# Side-chain replacements in a minibinder against S-adenosylmethionine decarboxylase proenzyme

The target is S-adenosylmethionine decarboxylase proenzyme.

Target sequence: MKVAVGVHIIADLYGVDARLISSSEAISPIMENAIQEGHLTKISSEYYQFRPMGASGIALLAESHLSFHTWPEYGLVTLDIYTCGDRSNADRAFDYIIKVLKPTSVDYRKMERGSQIKEDVRITDPQMML

Starting binder sequence: SEKAKREAYLKRKLFQYEMYTVHAELVAKFIGKLEERIRENRERWSEQELAENEAALEVLQEEEAIYREWAAETKALIEEHLRKYG

Structure prediction before any mutation:
């Protein structure tokens, strides 16, 4: 008997304003606000600033996590949101991120974890984009 | 120029290696946090709650493994580049 355990959102956001994503100082409040907008319970988060620009981050949530990387040179953000249970929380967090970052295009996949992984998971490796 | 292209390639791969490595380390830290949460709560959680948290742990473990594979691949590309042109 299978138990549906979660939903995974994997998205690549293109055409994002580099100023919003060049530093952890710029991107971290956006991601923290997305967690709040999604009504997600944050346990902890950690961000890393790359030199000369770019950031990564991860947040552990009560039943989920959110992670991202930015490539300001390409106007690119790669984003993973996993949540157990009510998928609308992940959708709300994702929608907030889109609203603020205003990408010009989005490559998006949403998958249920378990027996129903049917779509190719787009794992954006910058090497594949070049 | 070919020299400029080789230098740009190396610089890009070094950045990718750092990013993949840092991310894998952050995920590993959070795996540890979740493992402790599971240990502390296992007896009081329902079967559904335990299953949800173990699934979340598996997702983090898969994510760490992917980034470590990408880091290893990138490191190999760096080493080959340096062998050819260094």
């Amino acid at each position: 008997m299978k138990v549906a355990v979660g939903v995974h959102i994997i998205a690549d956001l293109y055409g994002v304003d580099a100023r919003l994503i060049s530093s952890s100082e710029a991107i971290s409040p956006i991601m923290e606000n997305a967690i709040q907008e999604g009504h997600l319970t944050k346990i902890s988060s950690e961000y890393y600033q790359f030199r000369p620009m770019g950031a990564s981050g991860i947040a552990l949530l009560a039943e989920s996590h959110l992670s991202f990387h930015t490539w300001p040179e390409y106007g690119l953000v790669t984003l993973d949101i996993y949540t157990c249970g009510d998928r609308s929380n992940a959708d709300r967090a994702f929608d907030y991120i889109i609203k603020v970052l205003k990408p010009t295009s989005v490559d998006y996949r949403k998958m249920e974890r378990g027996s129903q992984i049917k779509e190719d998971v787009r794992i954006t490796d910058p090497q594949m984009m070049l | 120029s070919e020299k400029a292209k080789r230098e740009a390639y190396l610089k890009r791969k070094l950045f990718q290696y750092e990013m993949y490595t840092v991310h894998a380390e952050l995920v590993a830290k959070f795996i540890g946090k979740l493992e402790e949460r599971i240990r502390e709560n296992r007896e009081r959680w329902s079967e559904q709650e335990l299953a949800e948290n173990e699934a979340a742990l598996e997702v983090l473990q898969e994510e760490e493994a992917i980034y470590r594979e990408w880091a290893a691949e990138t490191k190999a590309l760096i080493e080959e580049h340096l062998r050819k042109y260094g």

All structures and binding outcomes described here are computed predictions, not measurements.

## 1. L34I

The first design replaces L34, in the binder's first helix, with its isomer isoleucine. The leucine only grazes target L60.

Predicted affinity is about the same as for the starting design. I34 has no stable contact with the target, and a hydrogen bond from binder Q16 to target Q127 disappears, suggesting that neither interaction contributes much. The starting sequence remains the best design so far.

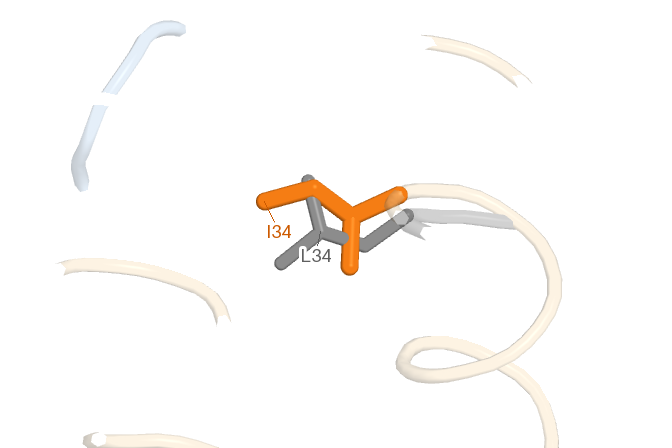
Close-up of L34I, with the old side chain in gray and the new one in orange; target residues, otherwise blue, are too distant to be drawn. The close-ups each come from a single predicted structure, whose polar contacts are dashed; the description keeps to bonds found in a majority of the models.

## 2. W70F

Binder W70, in the second helix, rests against target I123 and D125. It is replaced by phenylalanine, a smaller aromatic residue.

The design is predicted to bind about as tightly as before. F70 keeps neither contact, and the bond from binder Q16 to target Q127 is again absent, so this patch near the target's C-terminus appears to add little. The replacement is not kept.

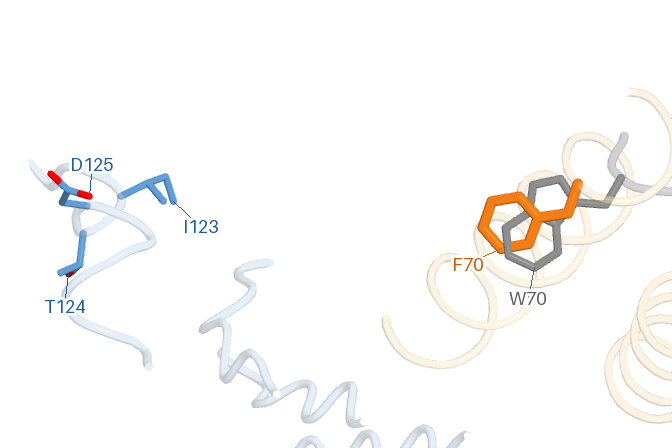
W70F beside target I123, T124 and D125.

## 3. W70V

Valine at binder position 70 removes the whole ring system that lies against target I123 and D125.

By the score, the design is level with the best design so far. V70 makes no lasting contact, and binder Q16 loses its bond to target Q127. An aromatic ring seems unnecessary here, but without a gain W70 stays.

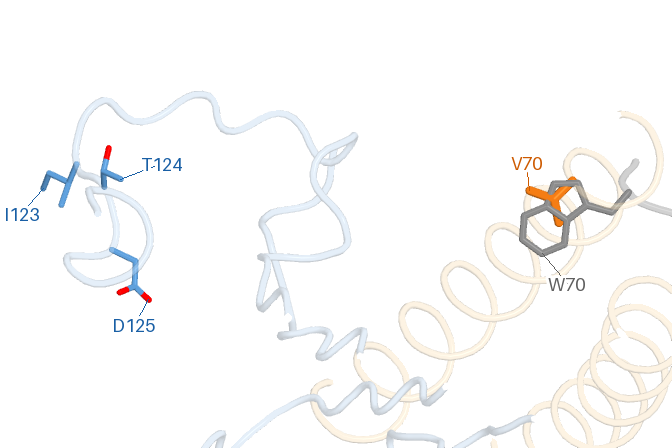
W70V with target I123, T124 and D125.

## 4. F30Y

F30, in the binder's first helix, lies across target strands, touching S44, S45, E46, I58, A59 and L60. Tyrosine adds a hydroxyl to its ring.

Predicted affinity holds steady. Y30 retains these contacts except A59 and forms hydrogen bonds to the backbone of target S45 and E46. The new bonds may only repay the cost of taking the hydroxyl out of water. F30 is retained.

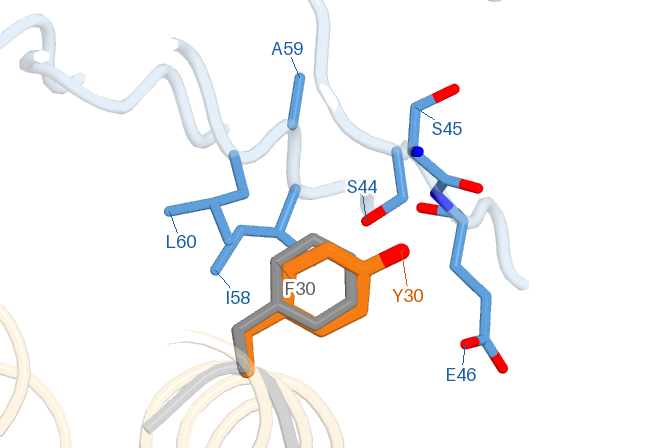
F30Y among target S44, S45, E46, I58, A59 and L60.

## 5. W70M

Methionine, which is nonpolar and flexible, replaces the rigid binder W70 next to target I123 and D125.

The result is neither a better nor a poorer predicted binder. M70 finds no consistent partner, and the bond between binder Q16 and target Q127 is lost. As with phenylalanine and valine, the tryptophan's contacts look dispensable, and the starting design stands.

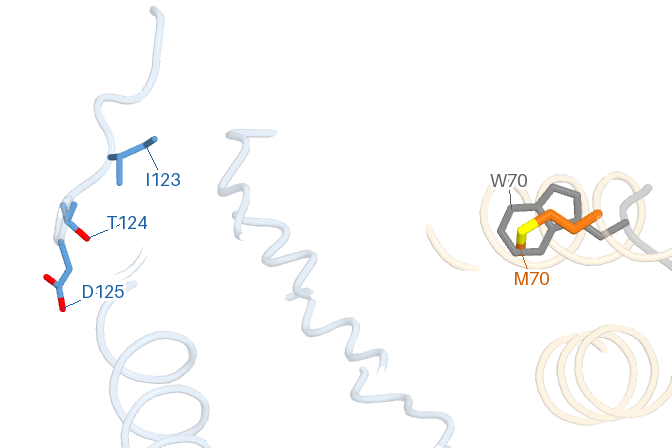
W70M near target I123, T124 and D125.

## 6. E62D

Binder E62, in the second helix, forms a salt bridge with target R113. Aspartate keeps the negative charge on a side chain one carbon shorter.

There is no appreciable change in predicted affinity. D62 still pairs with R113, and binder Q16 gains a contact with target W71. The long, flexible arginine can probably accommodate either acid. E62 stays.

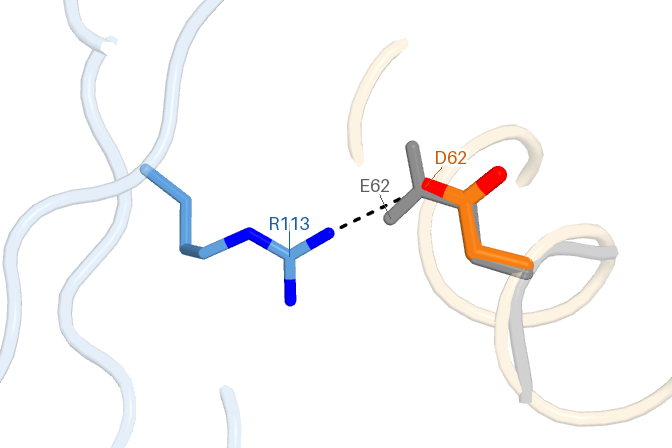
E62D and target R113.

## 7. F30H

Histidine, with a smaller and more polar ring, replaces binder F30 on the surface formed by target S44 to E46 and I58 to L60.

Predicted affinity falls. H30 still touches target S44, I58 and L60 but not S45, E46 or A59, and binder Q16 loses its bond to target Q127. That bond also vanishes in neutral designs, so the likelier cause is that histidine covers this partly hydrophobic surface less well than phenylalanine or tyrosine. The replacement is discarded.

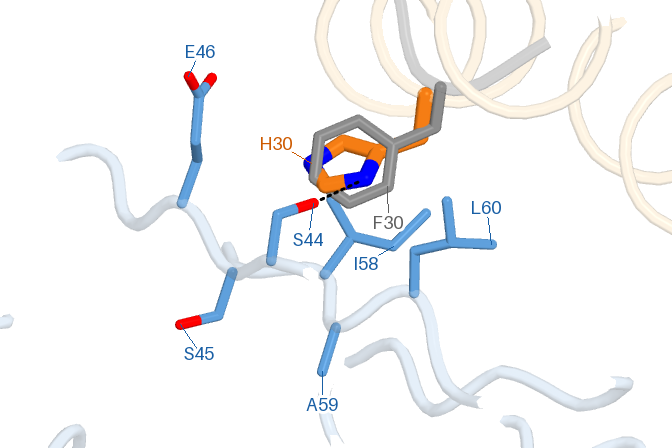
F30H with target S44, S45, E46, I58, A59 and L60.

## 8. E73N

E73, in the binder's second helix, has no persistent contact with the target. Asparagine shortens the side chain and removes its charge.

The design is comparable to the best design so far by the score. N73 is likewise unengaged, and the bond from binder Q16 to target Q127 drops out. The charge presumably matters little outside the interface, and E73 remains.

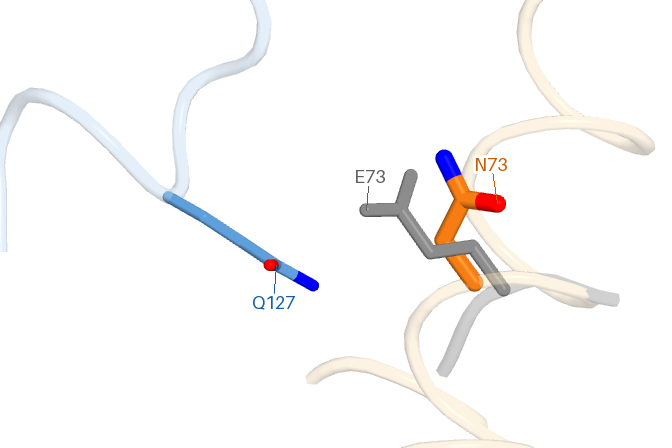
E73N shown with target Q127.

## 9. I66V

Binder I66, also in the second helix, makes marginal contact with target I123. Valine trims it by one carbon.

Predicted binding is essentially unchanged. V66 has no stable target contact, and binder Q16 again lets go of target Q127, consistent with a minor role for the target's C-terminal stretch. The starting sequence is still the best design so far.

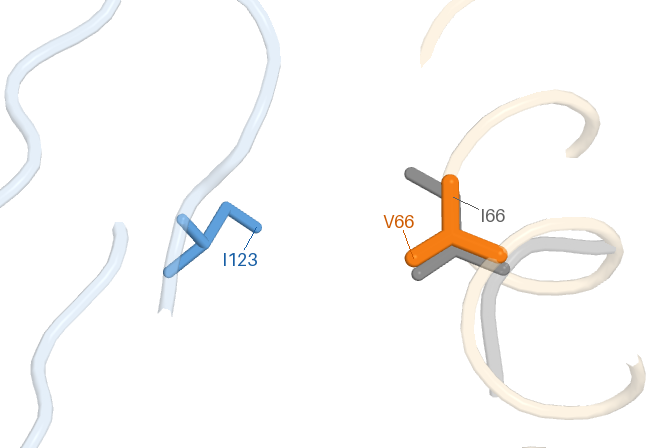
I66V next to target I123.

## 10. A55L

A55, in the binder's second helix, only just reaches target Y82. Leucine puts a larger, branched hydrophobic group in place of its methyl.

This design is predicted to bind more tightly. L55 settles against target A4, V5, Y82, C84, R113 and G114, while the bond from binder Q16 to target Q127 is lost. The gain plausibly comes from burying surface that alanine leaves uncovered. A55L is carried forward.

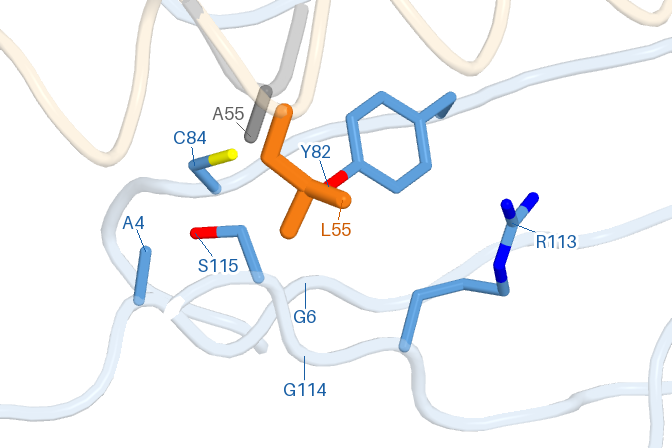
A55L among target A4, G6, Y82, C84, R113, G114 and S115.

## 11. E52N

Binder E52 lies about one helical turn from L55 and touches target C84. Asparagine replaces its carboxylate with a neutral amide on a shorter side chain.

Predicted affinity rises sharply over the A55L design. N52 keeps the C84 contact and also lies against target E63, forming a hydrogen bond with it. Elsewhere, binder L55 loses contact with target C84, as does binder W70 with target P126. An amide can donate a hydrogen bond to this acidic loop residue, whereas a glutamate would tend to repel it, which probably explains the gain. The best design so far now carries A55L and E52N.

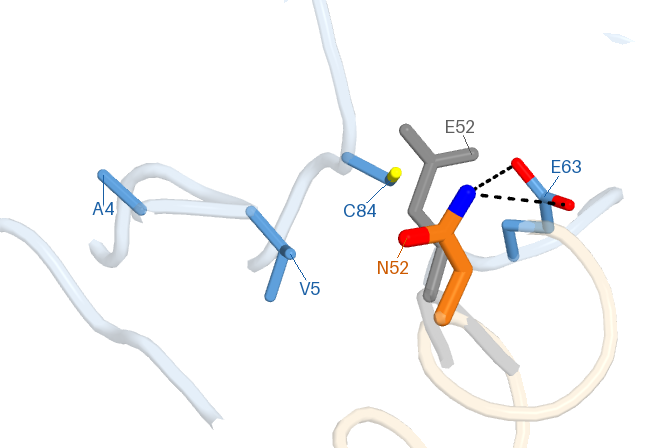
E52N with target A4, V5, E63 and C84.

## 12. R37K

R37, late in the binder's first helix, leans on target I43. Lysine preserves the positive charge but exchanges the flat guanidinium group for an amine.

The design is a much poorer predicted binder. K37 still touches I43, and binder L26 even gains a contact with target I58, so the contacts do not explain the drop. Arginine's reach or shape may matter. R37 is kept.

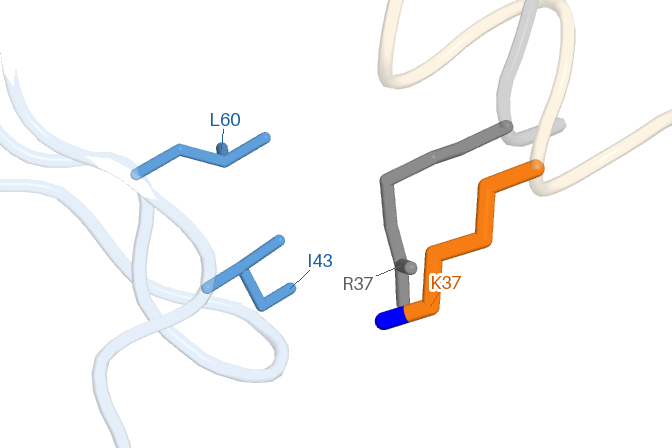
R37K beside target I43 and L60.

## 13. M19V

Binder M19, in the first helix, sits against the rings of target F50, H69 and W71. Its replacement, valine, is shorter and branched.

By the score, this design is far superior to the best design so far. V19 touches the same residues, while binder H23, one turn along, gains a hydrogen bond to target S56 and a contact with target F68. The compact side chain may let the helix seat more snugly, and it has less flexibility to lose on binding. M19V is carried forward with A55L and E52N.

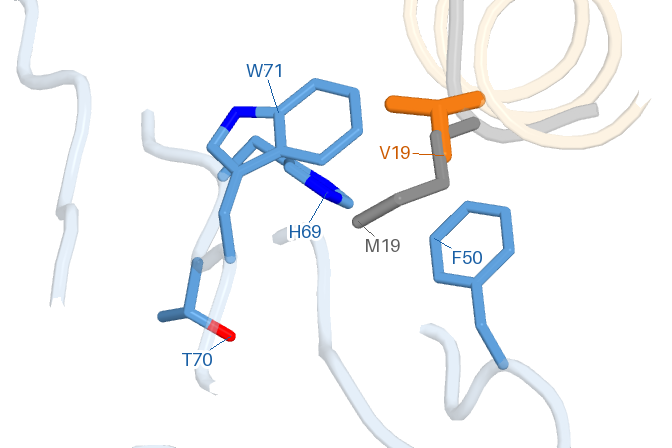
M19V with target F50, H69, T70 and W71.

## 14. A51L

A51, early in the binder's second helix, contacts target K2. Leucine adds hydrophobic bulk there.

Predicted affinity stays about where it was. L51 still reaches only K2, binder Q48 loses its own contact with that lysine, and binder E49 comes close to the similarly charged target E63. The added bulk apparently finds no further surface to cover, and A51 is retained.

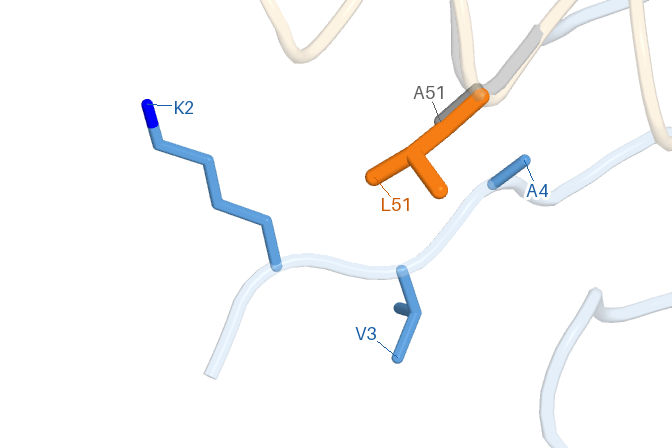
A51L near target K2, V3 and A4.

## 15. W70L

In the best design so far, binder W70 no longer has a stable contact with the target. Leucine replaces it with a smaller, aliphatic side chain.

The two designs are predicted to bind about equally well. L70 is also unengaged, which fits the tolerance of every other replacement at this position. W70 stays.

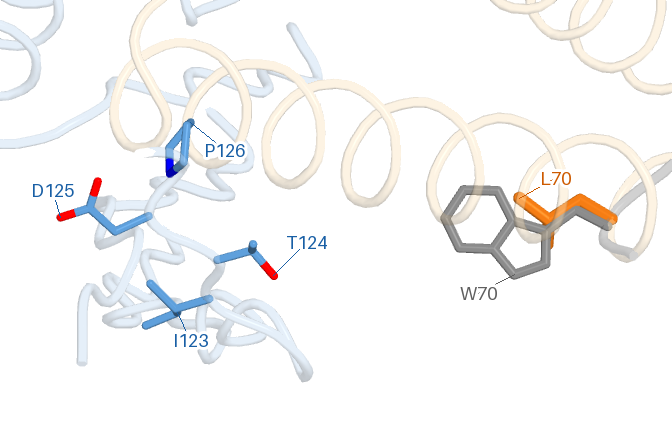
W70L alongside target I123, T124, D125 and P126.

## 16. L55V

Binder L55 contacts target A4, V5, Y82, R113 and G114. Valine is intermediate in size between this leucine and the original alanine.

The design roughly matches the best design so far by the score. V55 touches only target A4, and binder Q48 no longer rests against target K2. Leucine's wider set of contacts therefore seems inessential in this background, and a modest increase in bulk over alanine may suffice. L55 is kept.

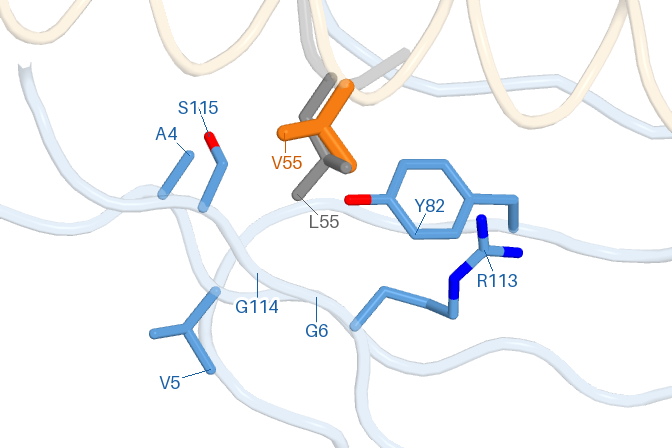
L55V among target A4, V5, G6, Y82, R113, G114 and S115.

## Final design and target preferences

The best design overall combines M19V, E52N and A55L and is predicted to bind far more tightly than the starting design, with a confidently modelled interface.

Final binder sequence: SEKAKREAYLKRKLFQYEVYTVHAELVAKFIGKLEERIRENRERWSEQELANNELALEVLQEEEAIYREWAAETKALIEEHLRKYG

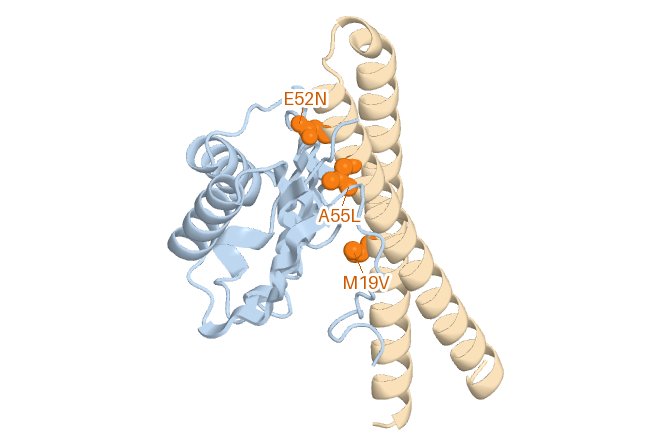
The final complex, with the target in pale blue, the binder in pale orange and the side chains that differ from the start as orange spheres.

On the binder's first helix, the predictions favor a compact hydrophobic residue at position 19, valine over methionine, against target F50, H69 and W71. Position 30 suits phenylalanine or tyrosine, spanning the target strands that carry S44 to E46, I58 and L60. Position 37 favors arginine beside target I43. The model also pairs binder H23 with target S56 and binder K29 with target E46, although no replacement tests these positions.

On the second helix, the predictions favor a neutral hydrogen-bond donor, asparagine, at position 52 facing target E63, and a medium-sized hydrophobic residue, leucine or valine, at position 55 near target A4. Either acid at position 62 maintains the salt bridge to target R113. The binder's own E63, also untested, forms hydrogen bonds to target H65 and S67 but lies close to the acidic target D80.

The predictions disfavor histidine at binder position 30, lysine at 37 and glutamate at 52. The replacements tried at positions 34, 51, 66, 70 and 73 make little difference, and contacts with the target's C-terminal stretch from I123 to Q127 appear expendable. Predicted affinity depends instead on matching side-chain size and polarity to the target's strands and their adjoining loops.